Scientist: The target is a winged helix-turn-helix domain-containing protein from Halobacteria, possibly just one domain of it, and the binder is a nanobody.

Target sequence: MASKQENEAGTNEEINWNVISYVISSHYRLAVLERLSEGPATPTRIASDTEQHVAHISRALQRLRERDQVDLLVPEDRTKGRVYGLTDEGERSWKIIDEEELL

Starting nanobody: QVQLQESGGGLVQPGGSLRLSCAASGRVLSNSIWSWFRQAPGKEREFVATAVWSTGKTFYADSVQGRFTVSRDNAKNTVYLQMNSLKPEDTAVYYCAIIQKVRPGVYEQYWGQGTQVTVSS

Where do they meet?

Colleague: The site is mostly helical, with some loop residues and the target's C-terminal tail. Numbering runs sequentially along each chain, without an antibody scheme. The binder's CDR2 and framework cover the target helix from W17 to S25, CDR1 and CDR2 reach the tail, and CDR3 lies across target H27, E34 and E51. All structures and binding outcomes here are computed estimates, with no measurements behind them.

Scientist: What happens with S54R in CDR2 together with I99V in CDR3?

Colleague: The predicted effect is positive, and this variant becomes the current lead. The smaller valine stays against target S26 and H27 but gives up isoleucine's contacts with S25 and L30. Arginine, like serine, only grazes target E101, while binder I33 gains contact with target L102. These contacts don't clearly explain the gain, and neither substitution can be credited alone.

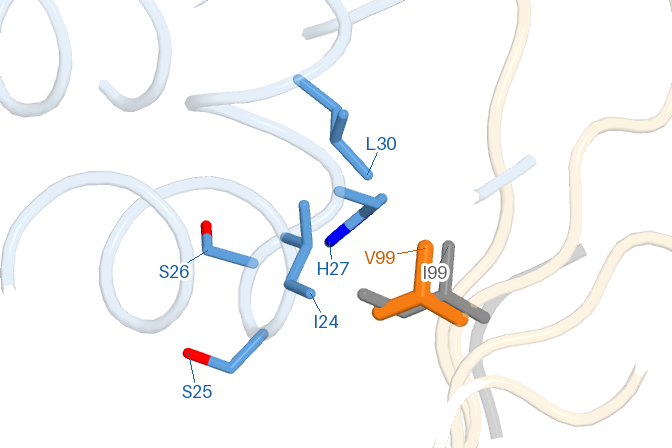
I99V, with the old side chain in gray, the new one in orange, and target I24, S25, S26, H27 and L30 in blue. Each close-up shows one of several predicted models, with close polar atoms joined by dashes; the discussion ignores those that don't recur across predictions.

Scientist: Building on that, what about R103H in CDR3?

Colleague: It has a negative predicted effect, so arginine stays. Binder R103 forms a salt bridge with target E51, whereas histidine finds no stable partner. It is shorter and mostly uncharged, which probably leaves it unable to hold that glutamate.

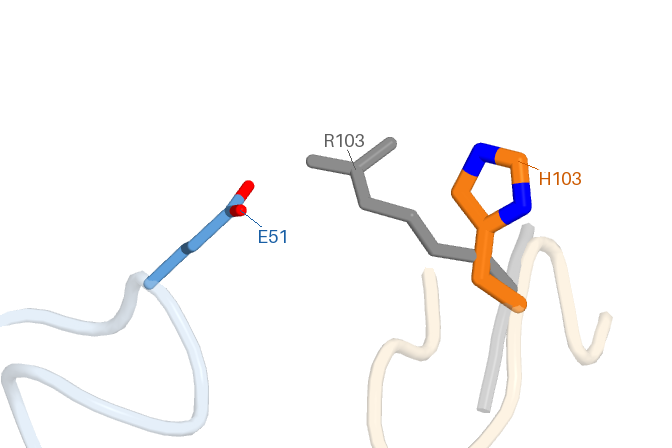
R103H beside target E51.

Scientist: And R103K with Q109E, both in CDR3?

Colleague: The predicted effect is strongly negative, and neither is kept. Lysine preserves the salt bridge to target E51. Binder Q109 hydrogen-bonds to the backbone of target S25 and H27 and to the H27 side chain, but of those bonds glutamate retains only the one to the H27 backbone. Packing on target W17, I24 and S25 also thins. Glutamate lacks glutamine's hydrogen-bond donor, making it the likelier cause, though the pair doesn't isolate it.

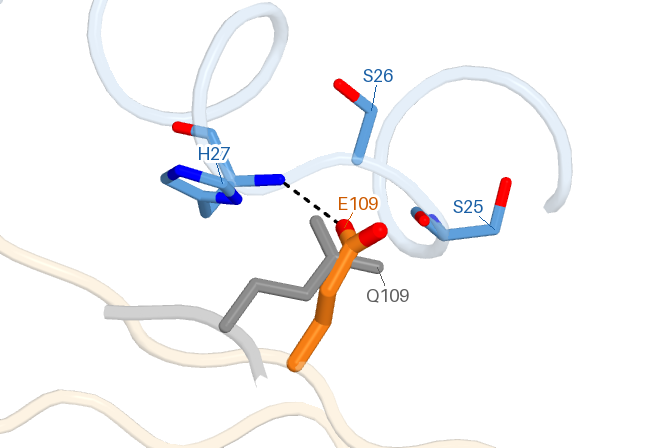
Q109E with target S25, S26 and H27.

Scientist: How about K57H in CDR2 with P104N in CDR3?

Colleague: The prediction is essentially unchanged, so the current lead stands. Binder position 57 trades contact with target W17 for target L102, and position 104 only skims target E34 with either side chain. Binder R54 gains a hydrogen bond to the tail's backbone, while binder I33 and F37 each lose some packing. The gains and losses may cancel.

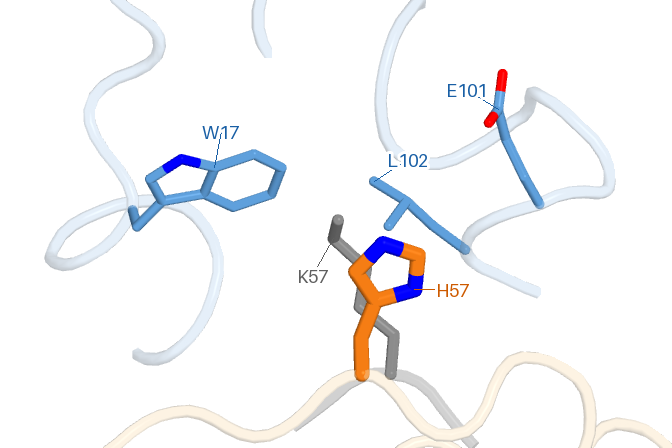
K57H with target W17, E101 and L102.

Scientist: What comes of V52G in CDR2 plus R103Y in CDR3?

Colleague: That pair is negative in the prediction and is dropped. Glycine loses nearly all of valine's hydrophobic contact with target L102, and tyrosine loses the salt bridge to target E51. The binder shifts, gaining hydrogen bonds to the tail but shedding contacts with target W17, S21 and S25. Either substitution could be responsible.

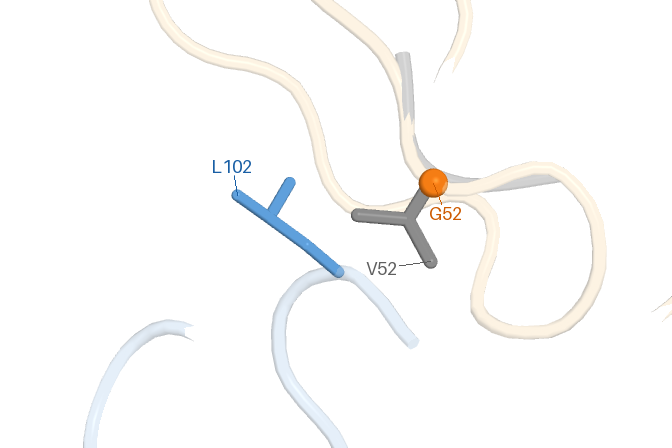
V52G near target L102, with the old binder laid onto the new pose.

Scientist: What does S35T in CDR1 do?

Colleague: Its predicted effect is neutral, and serine stays. Threonine rests against target S25, which serine hardly reaches, but binder F47 loses its contact with that same residue. Even with some new contacts at the tail, the extra methyl group seems to bring no net benefit.

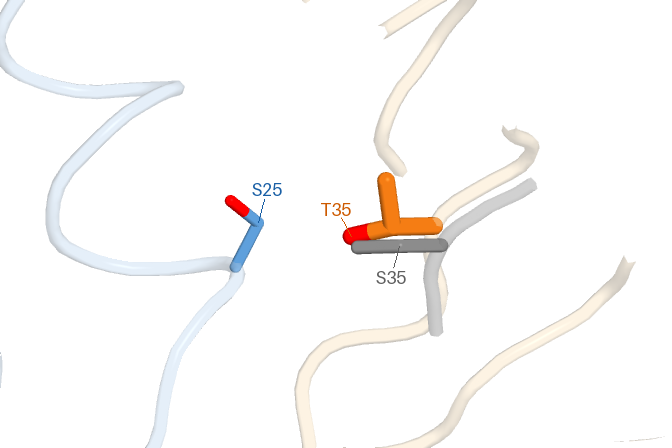
S35T next to target S25.

Scientist: And G105N in CDR3?

Colleague: Here the predicted effect is positive, giving a new current lead. Glycine offers only a backbone hydrogen bond to target E34. Asparagine keeps it, lies against target E34, R35 and T50, and hydrogen-bonds to target E38. A small amide probably suits this charged surface because it adds polar contact without disturbing the existing bond.

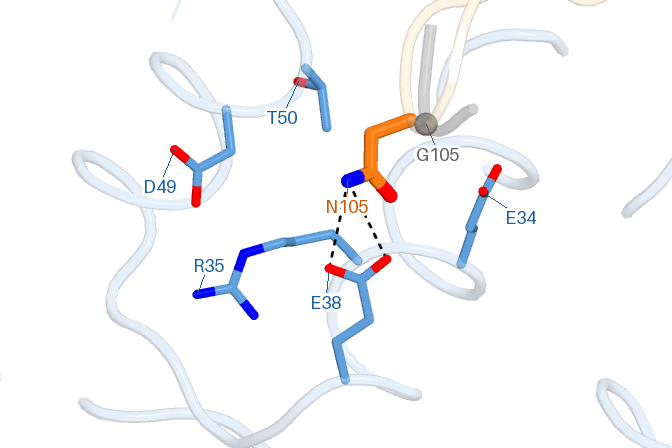
G105N among target E34, R35, E38, D49 and T50.

Scientist: How does V102L, also in CDR3, fare?

Colleague: There is no appreciable predicted effect, so valine remains. Neither side chain makes lasting contact with the target, which presumably leaves the extra carbon with nothing to contribute.

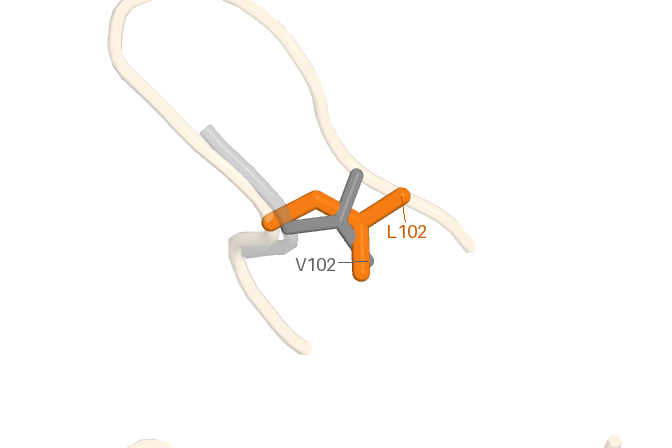
V102L on the binder, with no target residue near enough to be drawn.

Scientist: What about V106S in the same loop?

Colleague: A large negative effect is predicted, and valine is retained. It sits against target T50 and E51. Serine replaces that packing with a hydrogen bond to E51, and binder F47 and F59 lose contact with target S25 and I20, respectively. Valine's nonpolar bulk may help seat the loop, and a hydrogen bond that competes with water seems a poor exchange.

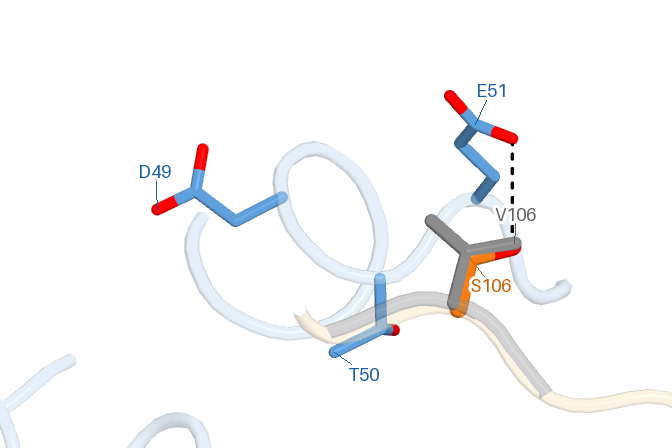
V106S beside target D49, T50 and E51.

Scientist: What if CDR3 carries R103F?

Colleague: The predicted effect is negative, so the current lead holds. Phenylalanine loses the salt bridge to target E51 and makes no consistent contact in its place. Histidine and tyrosine do the same, which suggests this position needs a long, positively charged side chain.

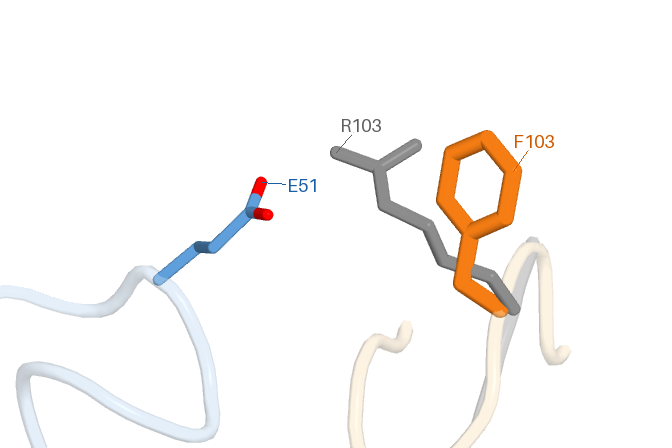
R103F near target E51.

Scientist: And N31D with S35V, both in CDR1?

Colleague: Together they have a negative predicted effect and are left out. Binder position 31 touches target L103 either way. Valine, like threonine earlier, meets target S25 as binder F47 loses it, and binder R54 loses a hydrogen bond to the tail's backbone. Aspartate may be unwelcome near that acidic tail, but its effect can't be separated from valine's.

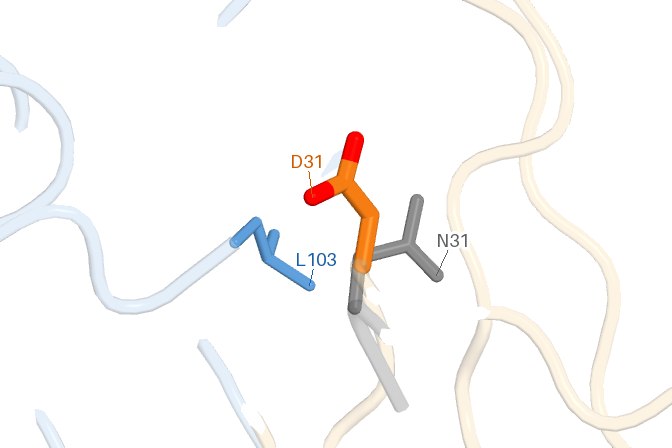
N31D next to target L103.

Scientist: What does I33N in CDR1 do?

Colleague: It comes out positive in the prediction and joins the current lead. Isoleucine lies against target I24 and L103, while asparagine hydrogen-bonds to the backbone of target I24 and L102. Binder R54 also gains a salt bridge to target E101, and binder F59 exchanges target I20 for L102. The amide appears to tie helix and tail together through backbone groups that a hydrocarbon cannot bond to.

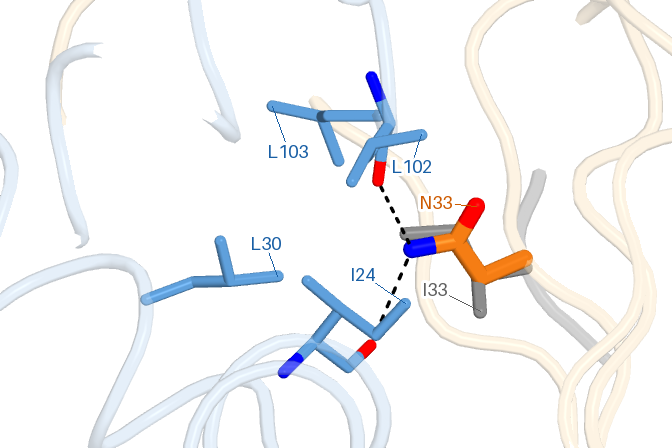
I33N with target I24, L30, L102 and L103.

Scientist: How about S35R, nearby in CDR1?

Colleague: The predicted effect is sharply negative, so serine stays. Where serine just brushes target S25, arginine bonds to the backbone of target I24 and L102. Binder N33 loses those very partners and turns to target E101, and the binder changes position. Since threonine is tolerated here, arginine's length and competition with N33 are plausible causes.

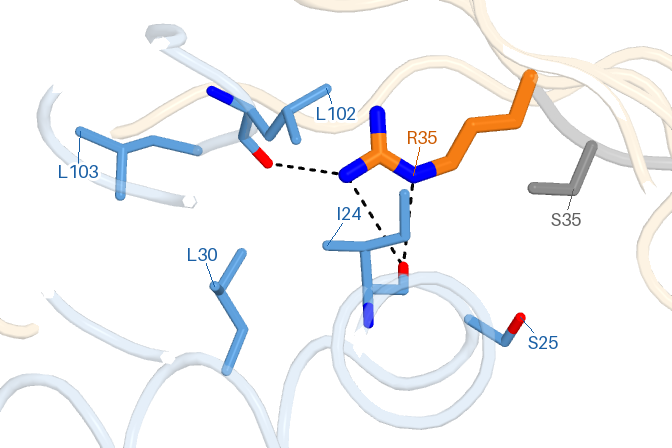
S35R with target I24, S25, L30, L102 and L103.

Scientist: What happens with N105M and Y107R together in CDR3?

Colleague: Their predicted effect is strongly negative, and both are discarded. Methionine still touches target E34, R35 and E38 but loses asparagine's hydrogen bonds. Binder Y107 nestles against target H27, L30, A31, E34 and L103, hydrogen-bonds to E34, and makes a backbone hydrogen bond with target Q52. Arginine forms a salt bridge to E34 and holds L103, but loses the rest as the binder moves. This variant alone can't apportion the damage.

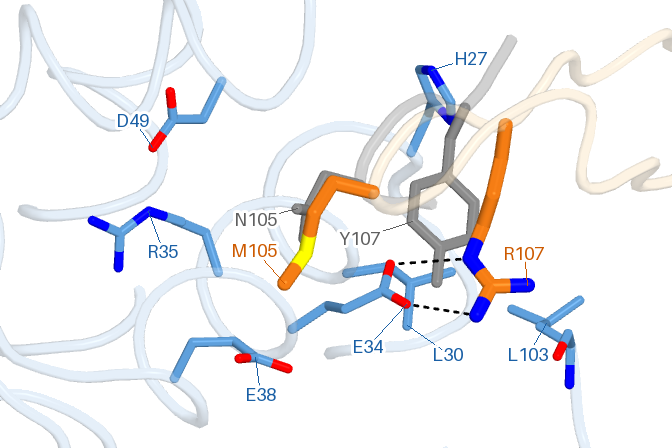
Y107R and N105M with target H27, L30, E34, R35, E38 and L103.

Scientist: And E108D in CDR3?

Colleague: The prediction stays about level, and glutamate remains. Both acids make only glancing contact with target H27, so length probably matters little here. Binder Y107 loses its packing against target E34 at no evident cost.

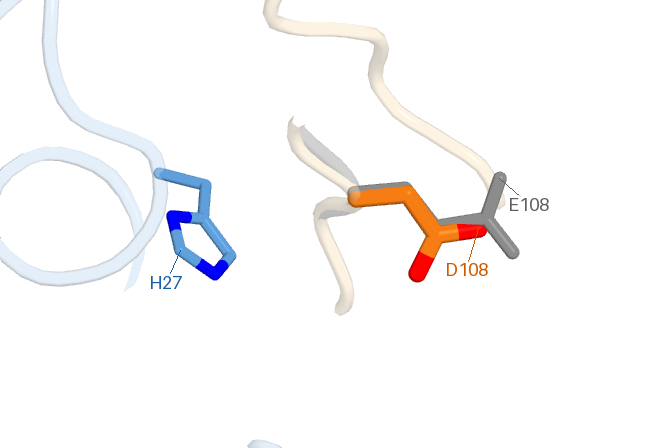
E108D beside target H27.

Scientist: What about Y107R by itself?

Colleague: Its predicted effect is large and negative, so tyrosine is kept. The binder can't be placed reliably on the target, leaving no new contacts to interpret. This substitution is damaging even without N105M, probably because arginine cannot replace the aromatic ring lying over target H27, L30 and A31.

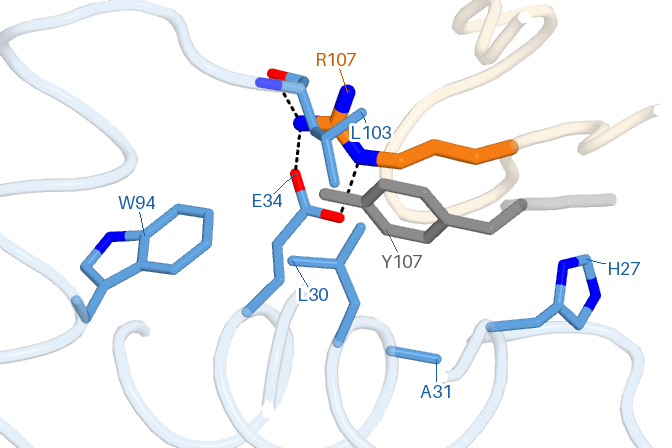
Y107R with target H27, L30, A31, E34, W94 and L103.

Scientist: How does R54K in CDR2 fare?

Colleague: It is predicted to be neutral, and the current lead keeps arginine. Lysine makes the same salt bridge to target E101, suggesting that either positive side chain serves.

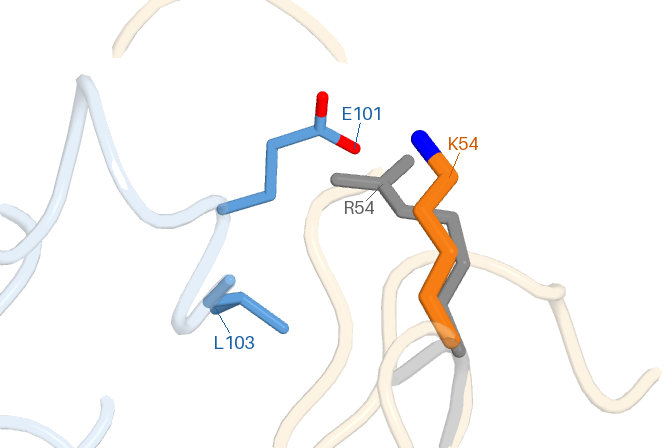
R54K near target E101 and L103.

Scientist: And F59M in CDR2?

Colleague: No real change is predicted, so phenylalanine stays. Methionine covers target W17, S21 and I24 as the ring does, but misses target L102. Binder K57 swaps a salt bridge with target E100 for contact with W17. A sizeable hydrophobic side chain seems sufficient here, aromatic or not.

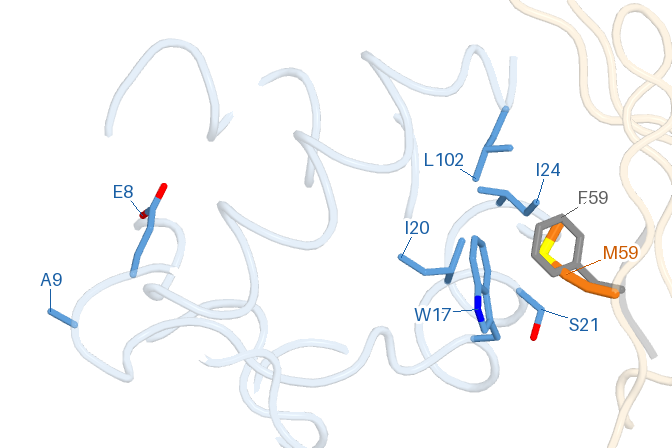
F59M with nearby target residues, including W17, I20, S21, I24 and L102.

Scientist: Which design is best overall?

Colleague: The one carrying I33N, S54R, I99V and G105N. Their combined predicted effect is strongly positive relative to the start, and the interface is modelled with confidence.

Final nanobody: QVQLQESGGGLVQPGGSLRLSCAASGRVLSNSNWSWFRQAPGKEREFVATAVWRTGKTFYADSVQGRFTVSRDNAKNTVYLQMNSLKPEDTAVYYCAIVQKVRPNVYEQYWGQGTQVTVSS

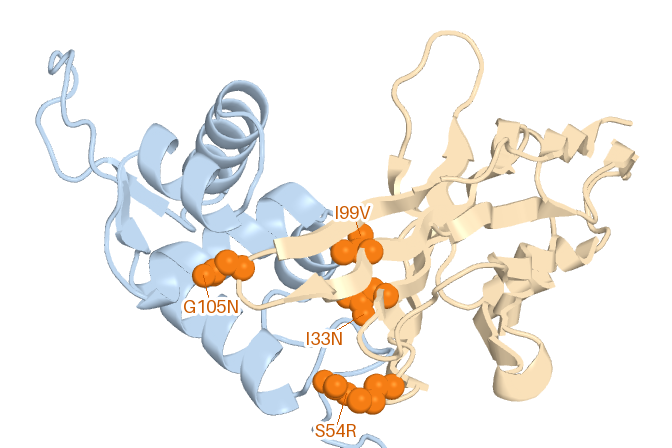
The whole final complex, with the target in pale blue, the binder in pale orange and the side chains that differ from the start as orange spheres.

Scientist: So what does this target want from a binder?

Colleague: In CDR3, the predictions favor tyrosine at 107 against the target helix around L30, asparagine at 105 bonding to target E34 and E38, and both valine at 106 and arginine at 103 engaging target E51. Glutamine at 109 also looks worth keeping, though that evidence comes from a paired substitution, as does the evidence for valine at 99. Elsewhere on the binder, they favor asparagine at 33 to link the target's helix and tail, and a small residue at 35. They accept arginine or lysine at 54 facing target E101, and phenylalanine or methionine at 59 over target W17 and I24.

They disfavor rings at binder position 103, serine at 106, and arginine at 35 or 107. Although the target is acidic, positive charge appears useful only where it reaches a glutamate without displacing existing packing or hydrogen bonds.